Mutating a nanobody against an XRE family transcriptional regulator

The target was an XRE family transcriptional regulator from Hyphomicrobiales, possibly a single domain of the full protein. The binder was a 122-residue nanobody.

Target sequence: MHIAYALRRENEMKPEDFTAWRERMGFNRVQAAEALGLSRNMPQRYEDGAAEIPLYIALACAALIRGIAPWPK

Starting nanobody: QVQLVESGGGVVQAGGSLRLSCAASGSTSNITVMAWYRQAPGNVRRLVAAINVKSGKTNYEDSVRGRFTISRDNAENTVSLQMNSLKPEDTAIYYCNVLIIEKKKRSVSHSWGQGTQVTVSS

Folding the sequences together gives this model.
């Protein structure tokens, strides 16, 4: 197993992590999709484990919960 | 575009209560979430409580659950934080925040208040 696989697994956002983030933000699934620029069904697919959560989504969630504006602001 | 003014901070003894208030003005129609954050000395700013404008659903940081209550006055675009059973570790600058989603612009933004100091003495 490559070191890259191990690092990716340690940093993967799990379905339950997405749900926790969405609930902390006070979002329903449609609002989460809108905040992340996603199609309406993607939050459900992440939360059900039907789609893998990309790293860039995990980073966007971290920025949103900290109240950080999109770059370059 | 959205201006936020906090009030209600101050000095209180441990076990006491304070109520913070935040009035939003300006372009308020696209506010999705109203929230309180806090920043303790030497620490990062953290989300304390949030309320969804449409549903009224609330959520809280674990350390304040059961002690703090966020509420919203629909008519006045005012969000409040009732803080009971205050502890010295609640000492921080408290910031009002609104999250705005503008679907047609595909944009997300935050607006912040200037902050109000809460100091809990033992």
């Amino acid at each position: 197993m490559h070191i890259a696989y191990a690092l990716r697994r340690e940093n993967e956002m799990k379905p339950e992590d997405f749900t926790a983030w969405r609930e902390r933000m006070g979002f329903n699934r449609v609002q989460a999709a809108e905040a992340l620029g996603l199609s309406r069904n993607m939050p459900q697919r992440y939360e059900d484990g039907a789609a893998e959560i990309p790293l860039y989504i995990a980073l966007a969630c971290a920025a949103l919960i900290r109240g950080i504006a999109p770059w370059p602001k | 575009q959205v201006q936020l003014v906090e009030s209600g901070g101050g000095v209180v003894q441990a076990g006491g209560s304070l109520r913070l208030s935040c009035a939003a003005s300006g372009s308020t129609s696209n506010i999705t979430v109203m929230a309180w954050y806090r920043q303790a000395p030497g620490n990062v700013r953290r989300l304390v409580a949030a309320i969804n404008v449409k549903s009224g659903k609330t959520n809280y940081e674990d350390s304040v659950r059961g002690r703090f209550t966020i509420s919203r006055d629909n008519a006045e675009n005012t969000v409040s934080l009732q803080m009971n059973s205050l502890k010295p570790e609640d000492t921080a600058i408290y910031y009002c925040n609104v999250l705005i989603i503008e679907k047609k612009k595909r944009s997300v933004s935050h607006s912040w208040g200037q902050g109000t100091q809460v100091t809990v003495s033992s």

The site on the target comprised Glu23, Arg24, Met25, Gln31, Glu34, Ala35, Leu64, Ile65 and Arg66 in helices, with Gly26 to Asn28 and Gly67 to Pro70 in loops. Residues are numbered sequentially along each chain, not by an antibody scheme. All structures and binding outcomes were computed, and none was measured. Each variant was built on and compared with the baseline, the best design up to that point.

Variant 1. The binder was modeled with asparagine 59 to leucine, valine 108 to phenylalanine and histidine 110 to threonine, which together appeared to impair binding severely. In the baseline, Asn59 in CDR2 lay against target Glu23 and Arg24, while in CDR3 Val108 touched target Leu64 and His110 touched Gly67. The variant could not be placed reliably on the target, so its contacts were unknown and no single mutation could be blamed.

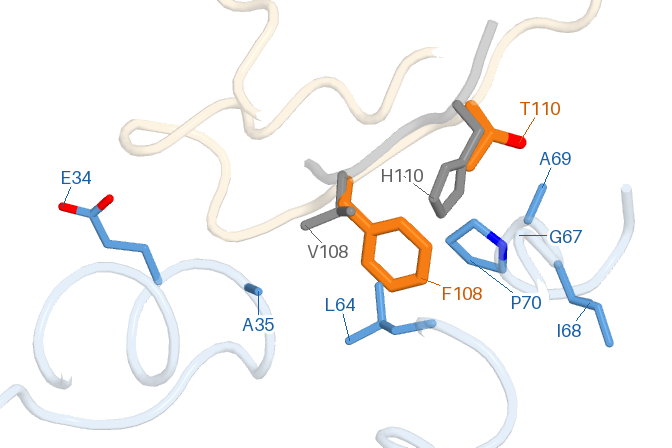
Valine 108 to phenylalanine and histidine 110 to threonine near target Ala35, Leu64 and Gly67 to Pro70, with old side chains gray, new ones orange and target residues blue. Throughout, dashed lines are the polar contacts of just the one model drawn; a bond that most other predictions lack is treated as absent in the text.

Variant 2. With isoleucine 101 to proline, the predicted complex seemed more loosely bound. Ile101 in CDR3 had rested on target Glu34 and Ala35, and proline kept only Glu34. Binder Leu47 also lost its backbone hydrogen bond to target Arg24. New contacts formed elsewhere, including a backbone hydrogen bond from binder Ser107 to target Glu34, but did not compensate. Proline's short reach and constrained backbone probably suited this spot poorly.

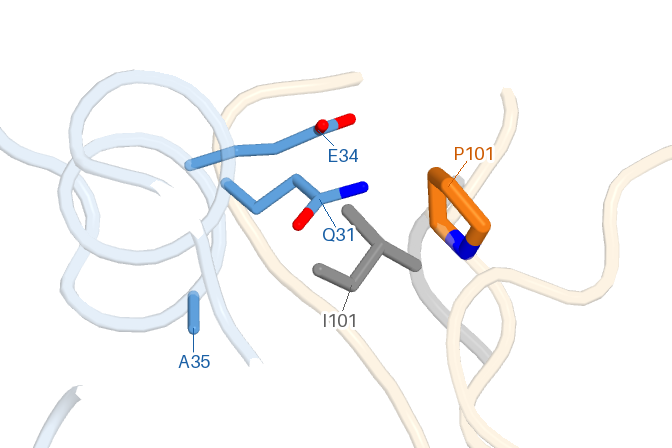
Isoleucine 101 to proline beside target Gln31, Glu34 and Ala35.

Variant 3. The next mutation was threonine 32 to arginine, and predicted affinity fell far below the baseline. Thr32 in CDR1 had sat against target Gln31. No dependable arrangement of the complex emerged with arginine, whose long, charged side chain may have been hard to accommodate in place of a compact one.

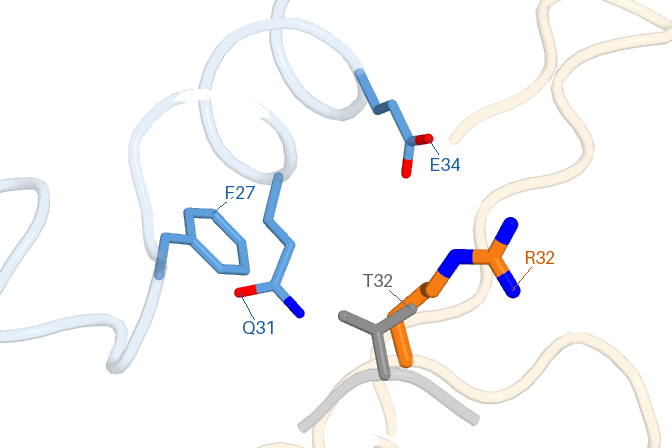
Threonine 32 to arginine near target Phe27, Gln31 and Glu34.

Variant 4. As a result of valine 33 to asparagine, asparagine 59 to threonine and isoleucine 101 to phenylalanine, predicted affinity was lost. Val33 in CDR1 had given target Phe27 a nonpolar partner, Asn59 had met Glu23 and Arg24, and Ile101 had covered Glu34 and Ala35. Placing a polar amide beside an aromatic ring was one plausible cost, but the variant's pose was uncertain and the three effects could not be separated.

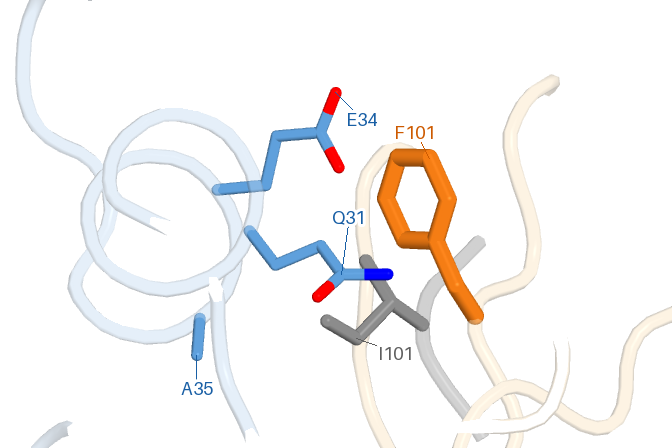
Isoleucine 101 to phenylalanine near target Gln31, Glu34 and Ala35, with the variant laid onto the earlier design's pose.

Variant 5. As for isoleucine 101 to lysine, the binder ended up binding far worse in the prediction. Target Glu34 offered a possible charge partner, but it already formed a salt bridge with binder Lys103, and the variant had no trustworthy pose. Ile101 had probably served as a nonpolar cover for target Ala35 and the carbon chain of Glu34, a poor job for a flexible, charged residue.

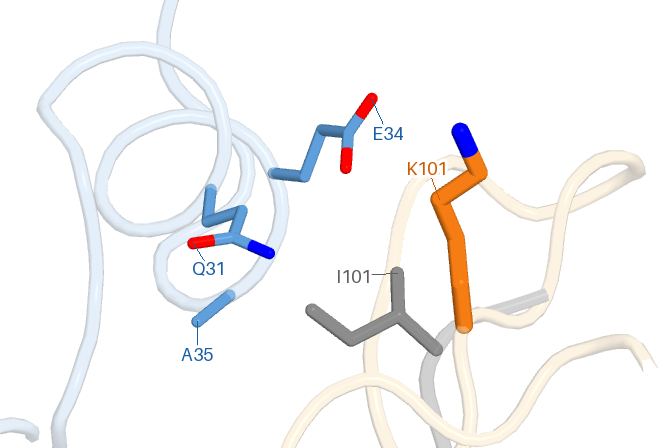
Isoleucine 101 to lysine beside target Gln31, Glu34 and Ala35.

Variant 6. Asparagine 52 to glutamine was modeled next and appeared to weaken binding greatly. Asn52 in CDR2 had hydrogen-bonded to both the backbone of target Gly26 and Gln31. Glutamine carries the same amide one carbon farther out, yet the complex no longer settled into a credible structure. Those two bonds likely depended on the exact length of the side chain.

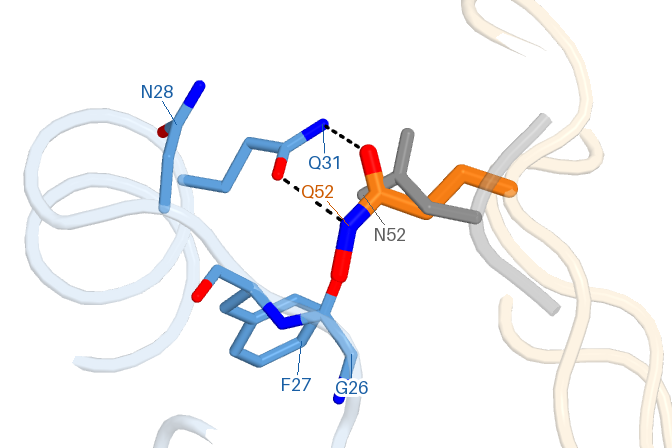
Asparagine 52 to glutamine near target Gly26, Phe27, Asn28 and Gln31.

Variant 7. With threonine 32 to methionine, leucine 99 to isoleucine and valine 108 to phenylalanine, the computed complex seemed much more loosely bound. The original residues had touched target Gln31, Phe27 and Leu64, respectively. Two of the mutations added bulk and the one at 99, in CDR3, moved a branch point. Any of them could have spoiled the fit, and the binder's placement was too uncertain to show which.

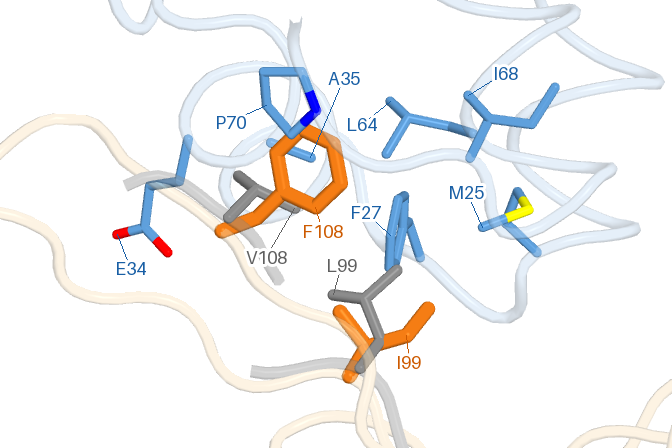
Valine 108 to phenylalanine and leucine 99 to isoleucine near target Met25, Phe27, Ala35 and Leu64.

Variant 8. Valine 33 to isoleucine, lysine 54 to glutamate and lysine 104 to arginine were made together, and predicted affinity rose. Ile33 kept the contact with target Phe27 and, being one carbon larger, also reached Gly26. In CDR2, Lys54 had made no lasting contact, whereas Glu54 hydrogen-bonded to target Gln31, whose amide is a natural donor for a carboxylate. Position 104 in CDR3 had no stable partner on the target before or after. The first two mutations offered plausible explanations, though neither was isolated. All three entered the baseline.

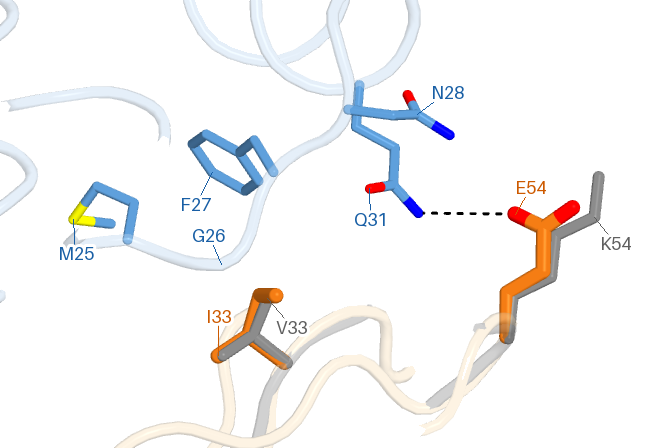
Valine 33 to isoleucine and lysine 54 to glutamate near target Gly26, Phe27 and Gln31.

Variant 9. Changing isoleucine 31 to alanine brought a gain in predicted affinity. Neither side chain at this CDR1 position touched the target consistently, so direct contacts did not explain the result. Binder Ile101 did gain a contact with target Gln31, which suggested that the smaller residue let the neighboring loops settle differently. Ala31 was carried forward.

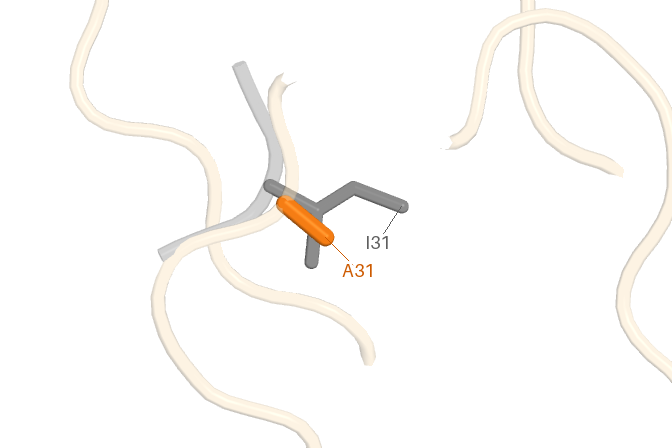
Isoleucine 31 to alanine, with no target residue close enough to be drawn.

Variant 10. As for asparagine 52 to histidine, asparagine 59 to lysine and leucine 99 to isoleucine, the binder was expected to bind far worse. In this baseline, Asn52 bonded to target Gly26 and Gln31, Asn59 had a hydrogen bond to the Glu23 backbone, and Leu99 leaned on Phe27. No convincing pose was found for the variant. Losing Asn52 had been costly on its own in variant 6, but its share here was unknown.

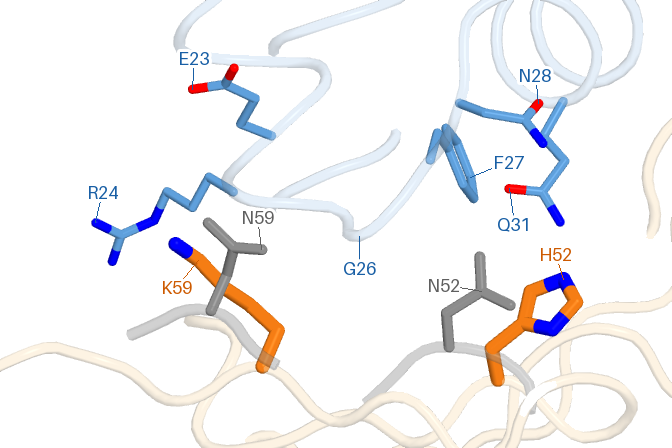
Asparagine 52 to histidine and asparagine 59 to lysine near target Glu23, Arg24, Gly26 and Gln31.

Variant 11. The model with histidine 110 to isoleucine appeared to bind the target more strongly. His110 had touched only target Gly67, while Ile110 spread across Gly67, Ile68 and Ala69. Framework Trp112 of the binder also gained a hydrogen bond to the Gly67 backbone. An aliphatic side chain probably matched this nonpolar loop better than a polar ring did. Some packing was lost, of binder Leu47 with target Met25 and Ile65 and of binder Asn59 with target Glu23. Ile110 joined the baseline.

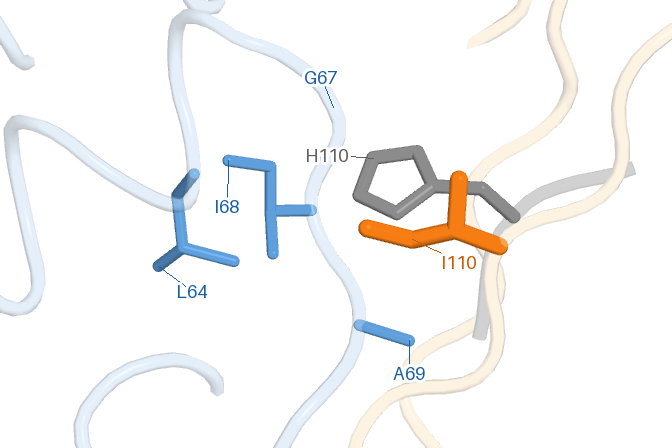
Histidine 110 to isoleucine beside target Leu64, Gly67, Ile68 and Ala69.

Variant 12. With valine 108 to isoleucine, the predicted complex seemed about as tightly bound as before. Val108 by now rested on target Ala35, and isoleucine added Leu64 and Pro70. Across the interface, however, binder Asn59 lost its hydrogen bond to the backbone of target Glu23, which may have offset the extra packing. The baseline kept valine.

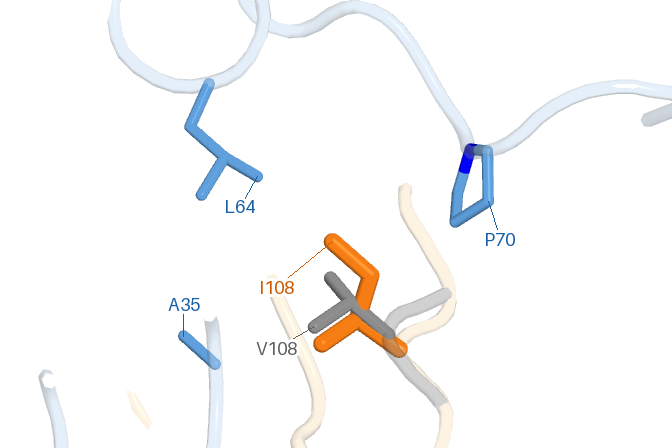
Valine 108 to isoleucine among target Ala35, Leu64 and Pro70.

Variant 13. Leucine 99 to isoleucine was then tested alone, and predicted affinity was lower than in the baseline. Leu99 had packed against target Phe27, but Ile99 lost that contact and only grazed Met25. The two residues have the same size and similar hydrophobicity, so shape was the likely cause: leucine branches farther from the backbone, which apparently brought its methyl groups to the ring.

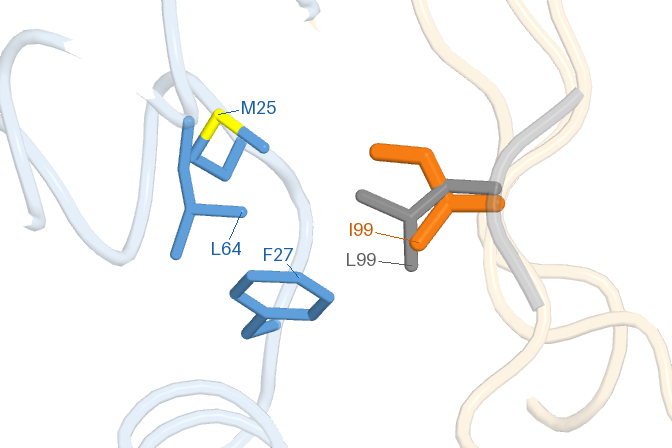
Leucine 99 to isoleucine near target Met25, Phe27 and Leu64.

Variant 14. After the mutation of glutamate 54 to aspartate, predicted affinity was essentially neither gained nor lost. The shorter carboxylate still hydrogen-bonded to target Gln31. Unlike position 52, this position seemed to tolerate a one-carbon change in length. Glu54 was retained.

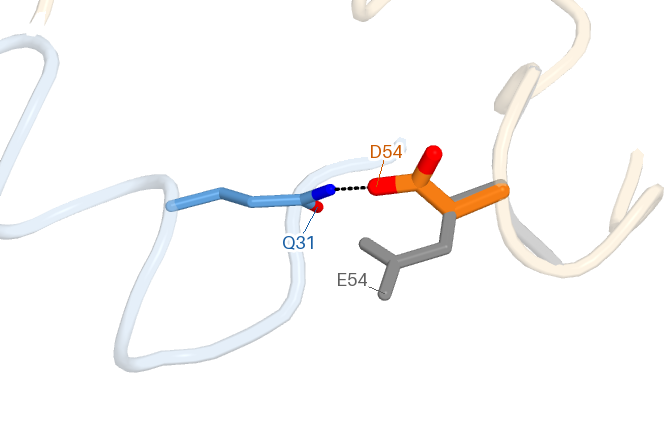
Glutamate 54 to aspartate beside target Gln31.

Variant 15. With threonine 32 to histidine, isoleucine 101 to valine and serine 107 to aspartate, the binder ended up binding much worse in the model. His32 kept target Gln31 but lost the Phe27 contact that Thr32 had in this baseline. Val101 kept Glu34 and Ala35 but lost Gln31. Asp107 in CDR3, like serine, merely brushed target Pro70, and binder Ile110 lost target Ala69. Packing had thinned in several places, and no one mutation could be held responsible.

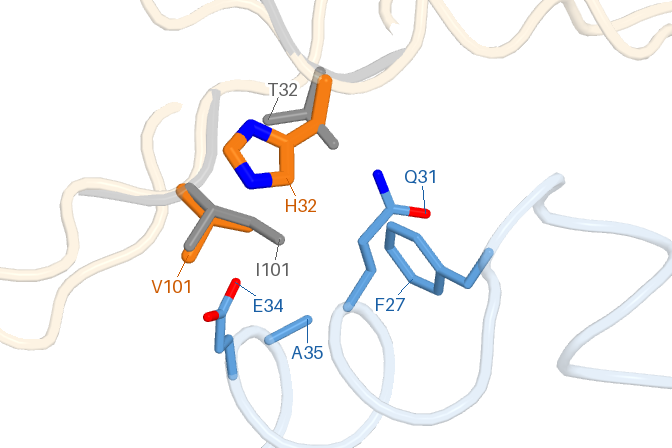
Isoleucine 101 to valine and threonine 32 to histidine near target Phe27, Gln31, Glu34 and Ala35.

Variant 16. Serine 107 to asparagine appeared to leave modeled binding unaffected. Both residues made only glancing contact with target Pro70, so exchanging one small polar side chain for another at this edge probably mattered little. Serine stayed in the baseline.

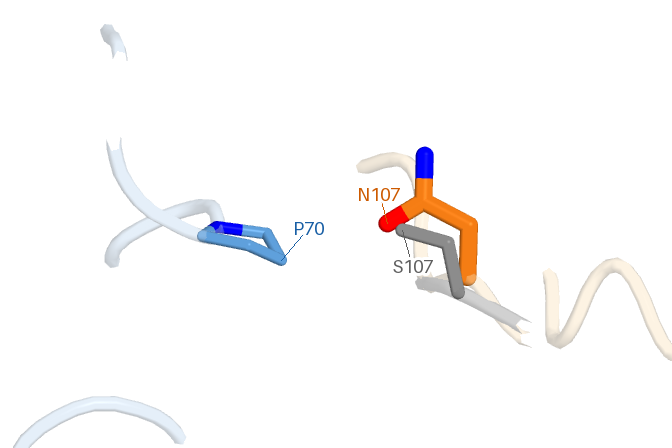
Serine 107 to asparagine near target Pro70.

Variant 17. With alanine 50 to tyrosine, the predicted complex seemed far more loosely bound. Ala50 in CDR2 had scarcely reached target Arg24 and Met25. Tyrosine packed against both, added Gly26 and hydrogen-bonded to the Glu23 backbone. Yet two existing hydrogen bonds disappeared, from the backbone of binder Leu47 to target Arg24 and from binder Asn59 to the Glu23 backbone. The large ring probably made its own contacts by displacing its neighbors.

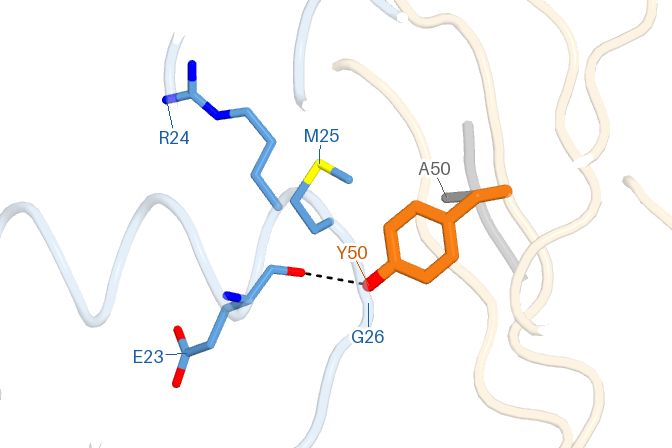
Alanine 50 to tyrosine against target Glu23, Arg24, Met25 and Gly26.

Variant 18. The next mutation, leucine 99 to serine, lowered predicted affinity sharply. The small polar serine held no contact with the target, leaving Phe27 without its leucine partner, and binder Val108 lost target Ala35. Binder Arg106 picked up target Gly37 and a hydrogen bond to the Leu38 backbone, which suggested a shift in CDR3 but did not make up the loss. Like variant 13, this pointed to a need for nonpolar reach toward Phe27.

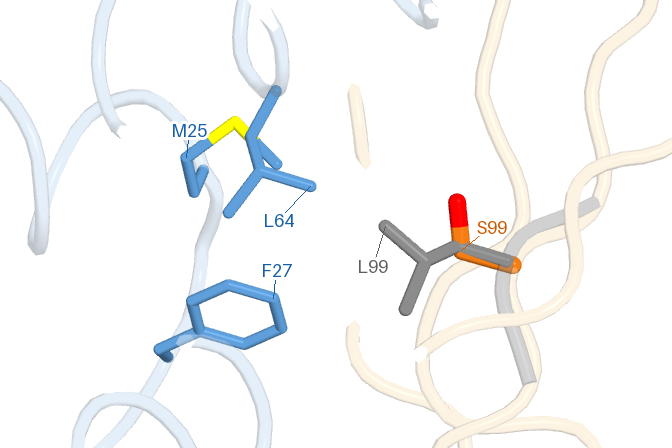
Leucine 99 to serine near target Met25, Phe27 and Leu64.

Variant 19. As a result of isoleucine 101 to valine alone, predicted affinity dropped. Valine still covered target Glu34 and Ala35 but no longer reached Gln31, so the missing carbon seemed to matter. The decline was smaller than in variant 15, which implied that the accompanying mutations there had added to the cost.

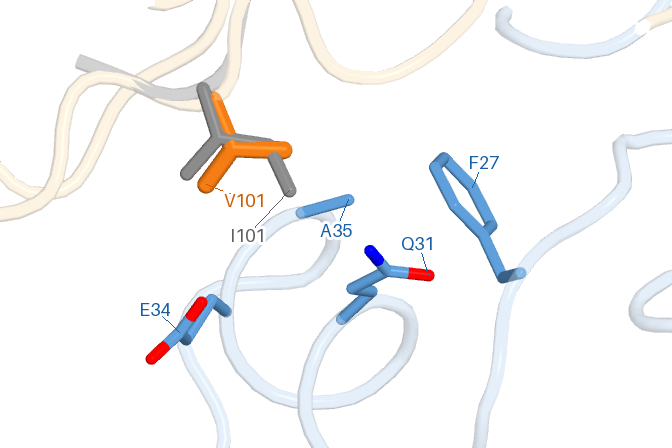
Isoleucine 101 to valine near target Phe27, Gln31, Glu34 and Ala35.

The best design overall was variant 11, which had a confidently modeled interface and was predicted to bind far better than the starting nanobody. It carried isoleucine 31 to alanine, valine 33 to isoleucine, lysine 54 to glutamate, lysine 104 to arginine and histidine 110 to isoleucine.

Final nanobody: QVQLVESGGGVVQAGGSLRLSCAASGSTSNATIMAWYRQAPGNVRRLVAAINVESGKTNYEDSVRGRFTISRDNAENTVSLQMNSLKPEDTAIYYCNVLIIEKRKRSVSISWGQGTQVTVSS

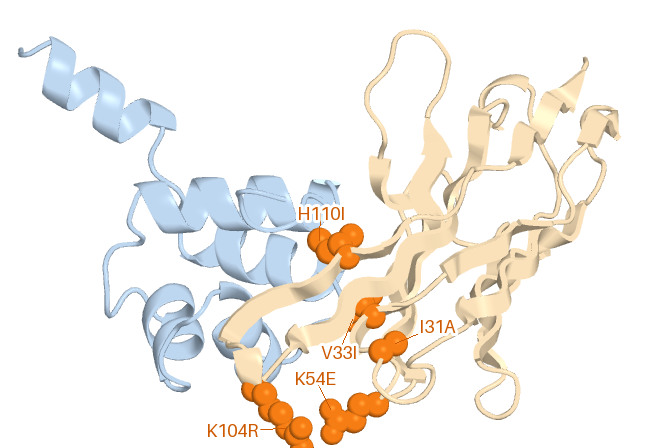
The whole final complex, with the target pale blue, the binder pale orange and side chains that differ from the start shown as orange spheres.

For this target, the predictions favored closely fitted aliphatic side chains on the binder: Leu99 and Ile33 against target Phe27, Ile101 across Gln31, Glu34 and Ala35, and Ile110 along Gly67 to Ala69. Valine or isoleucine served equally at 108. They also favored compact residues at binder positions 31, 32 and 50, asparagine at 52 to bridge target Gly26 and Gln31, and either carboxylate at 54 facing Gln31.

Further polar contacts ran from binder Lys103 to target Glu34, Tyr37 to the Ile65 backbone, Leu47 to Arg24, Asn59 to the Glu23 backbone and Trp112 to the Gly67 backbone. None of these residues was mutated alone, so their individual worth remained uncertain.

The predictions argued against large side chains at 32 and 50, a longer amide at 52, a smaller or differently branched residue at 99, and a shorter, rigid or positively charged one at 101. Extra contacts brought no predicted gain in the variants that gave up existing hydrogen bonds to target Glu23 or Arg24.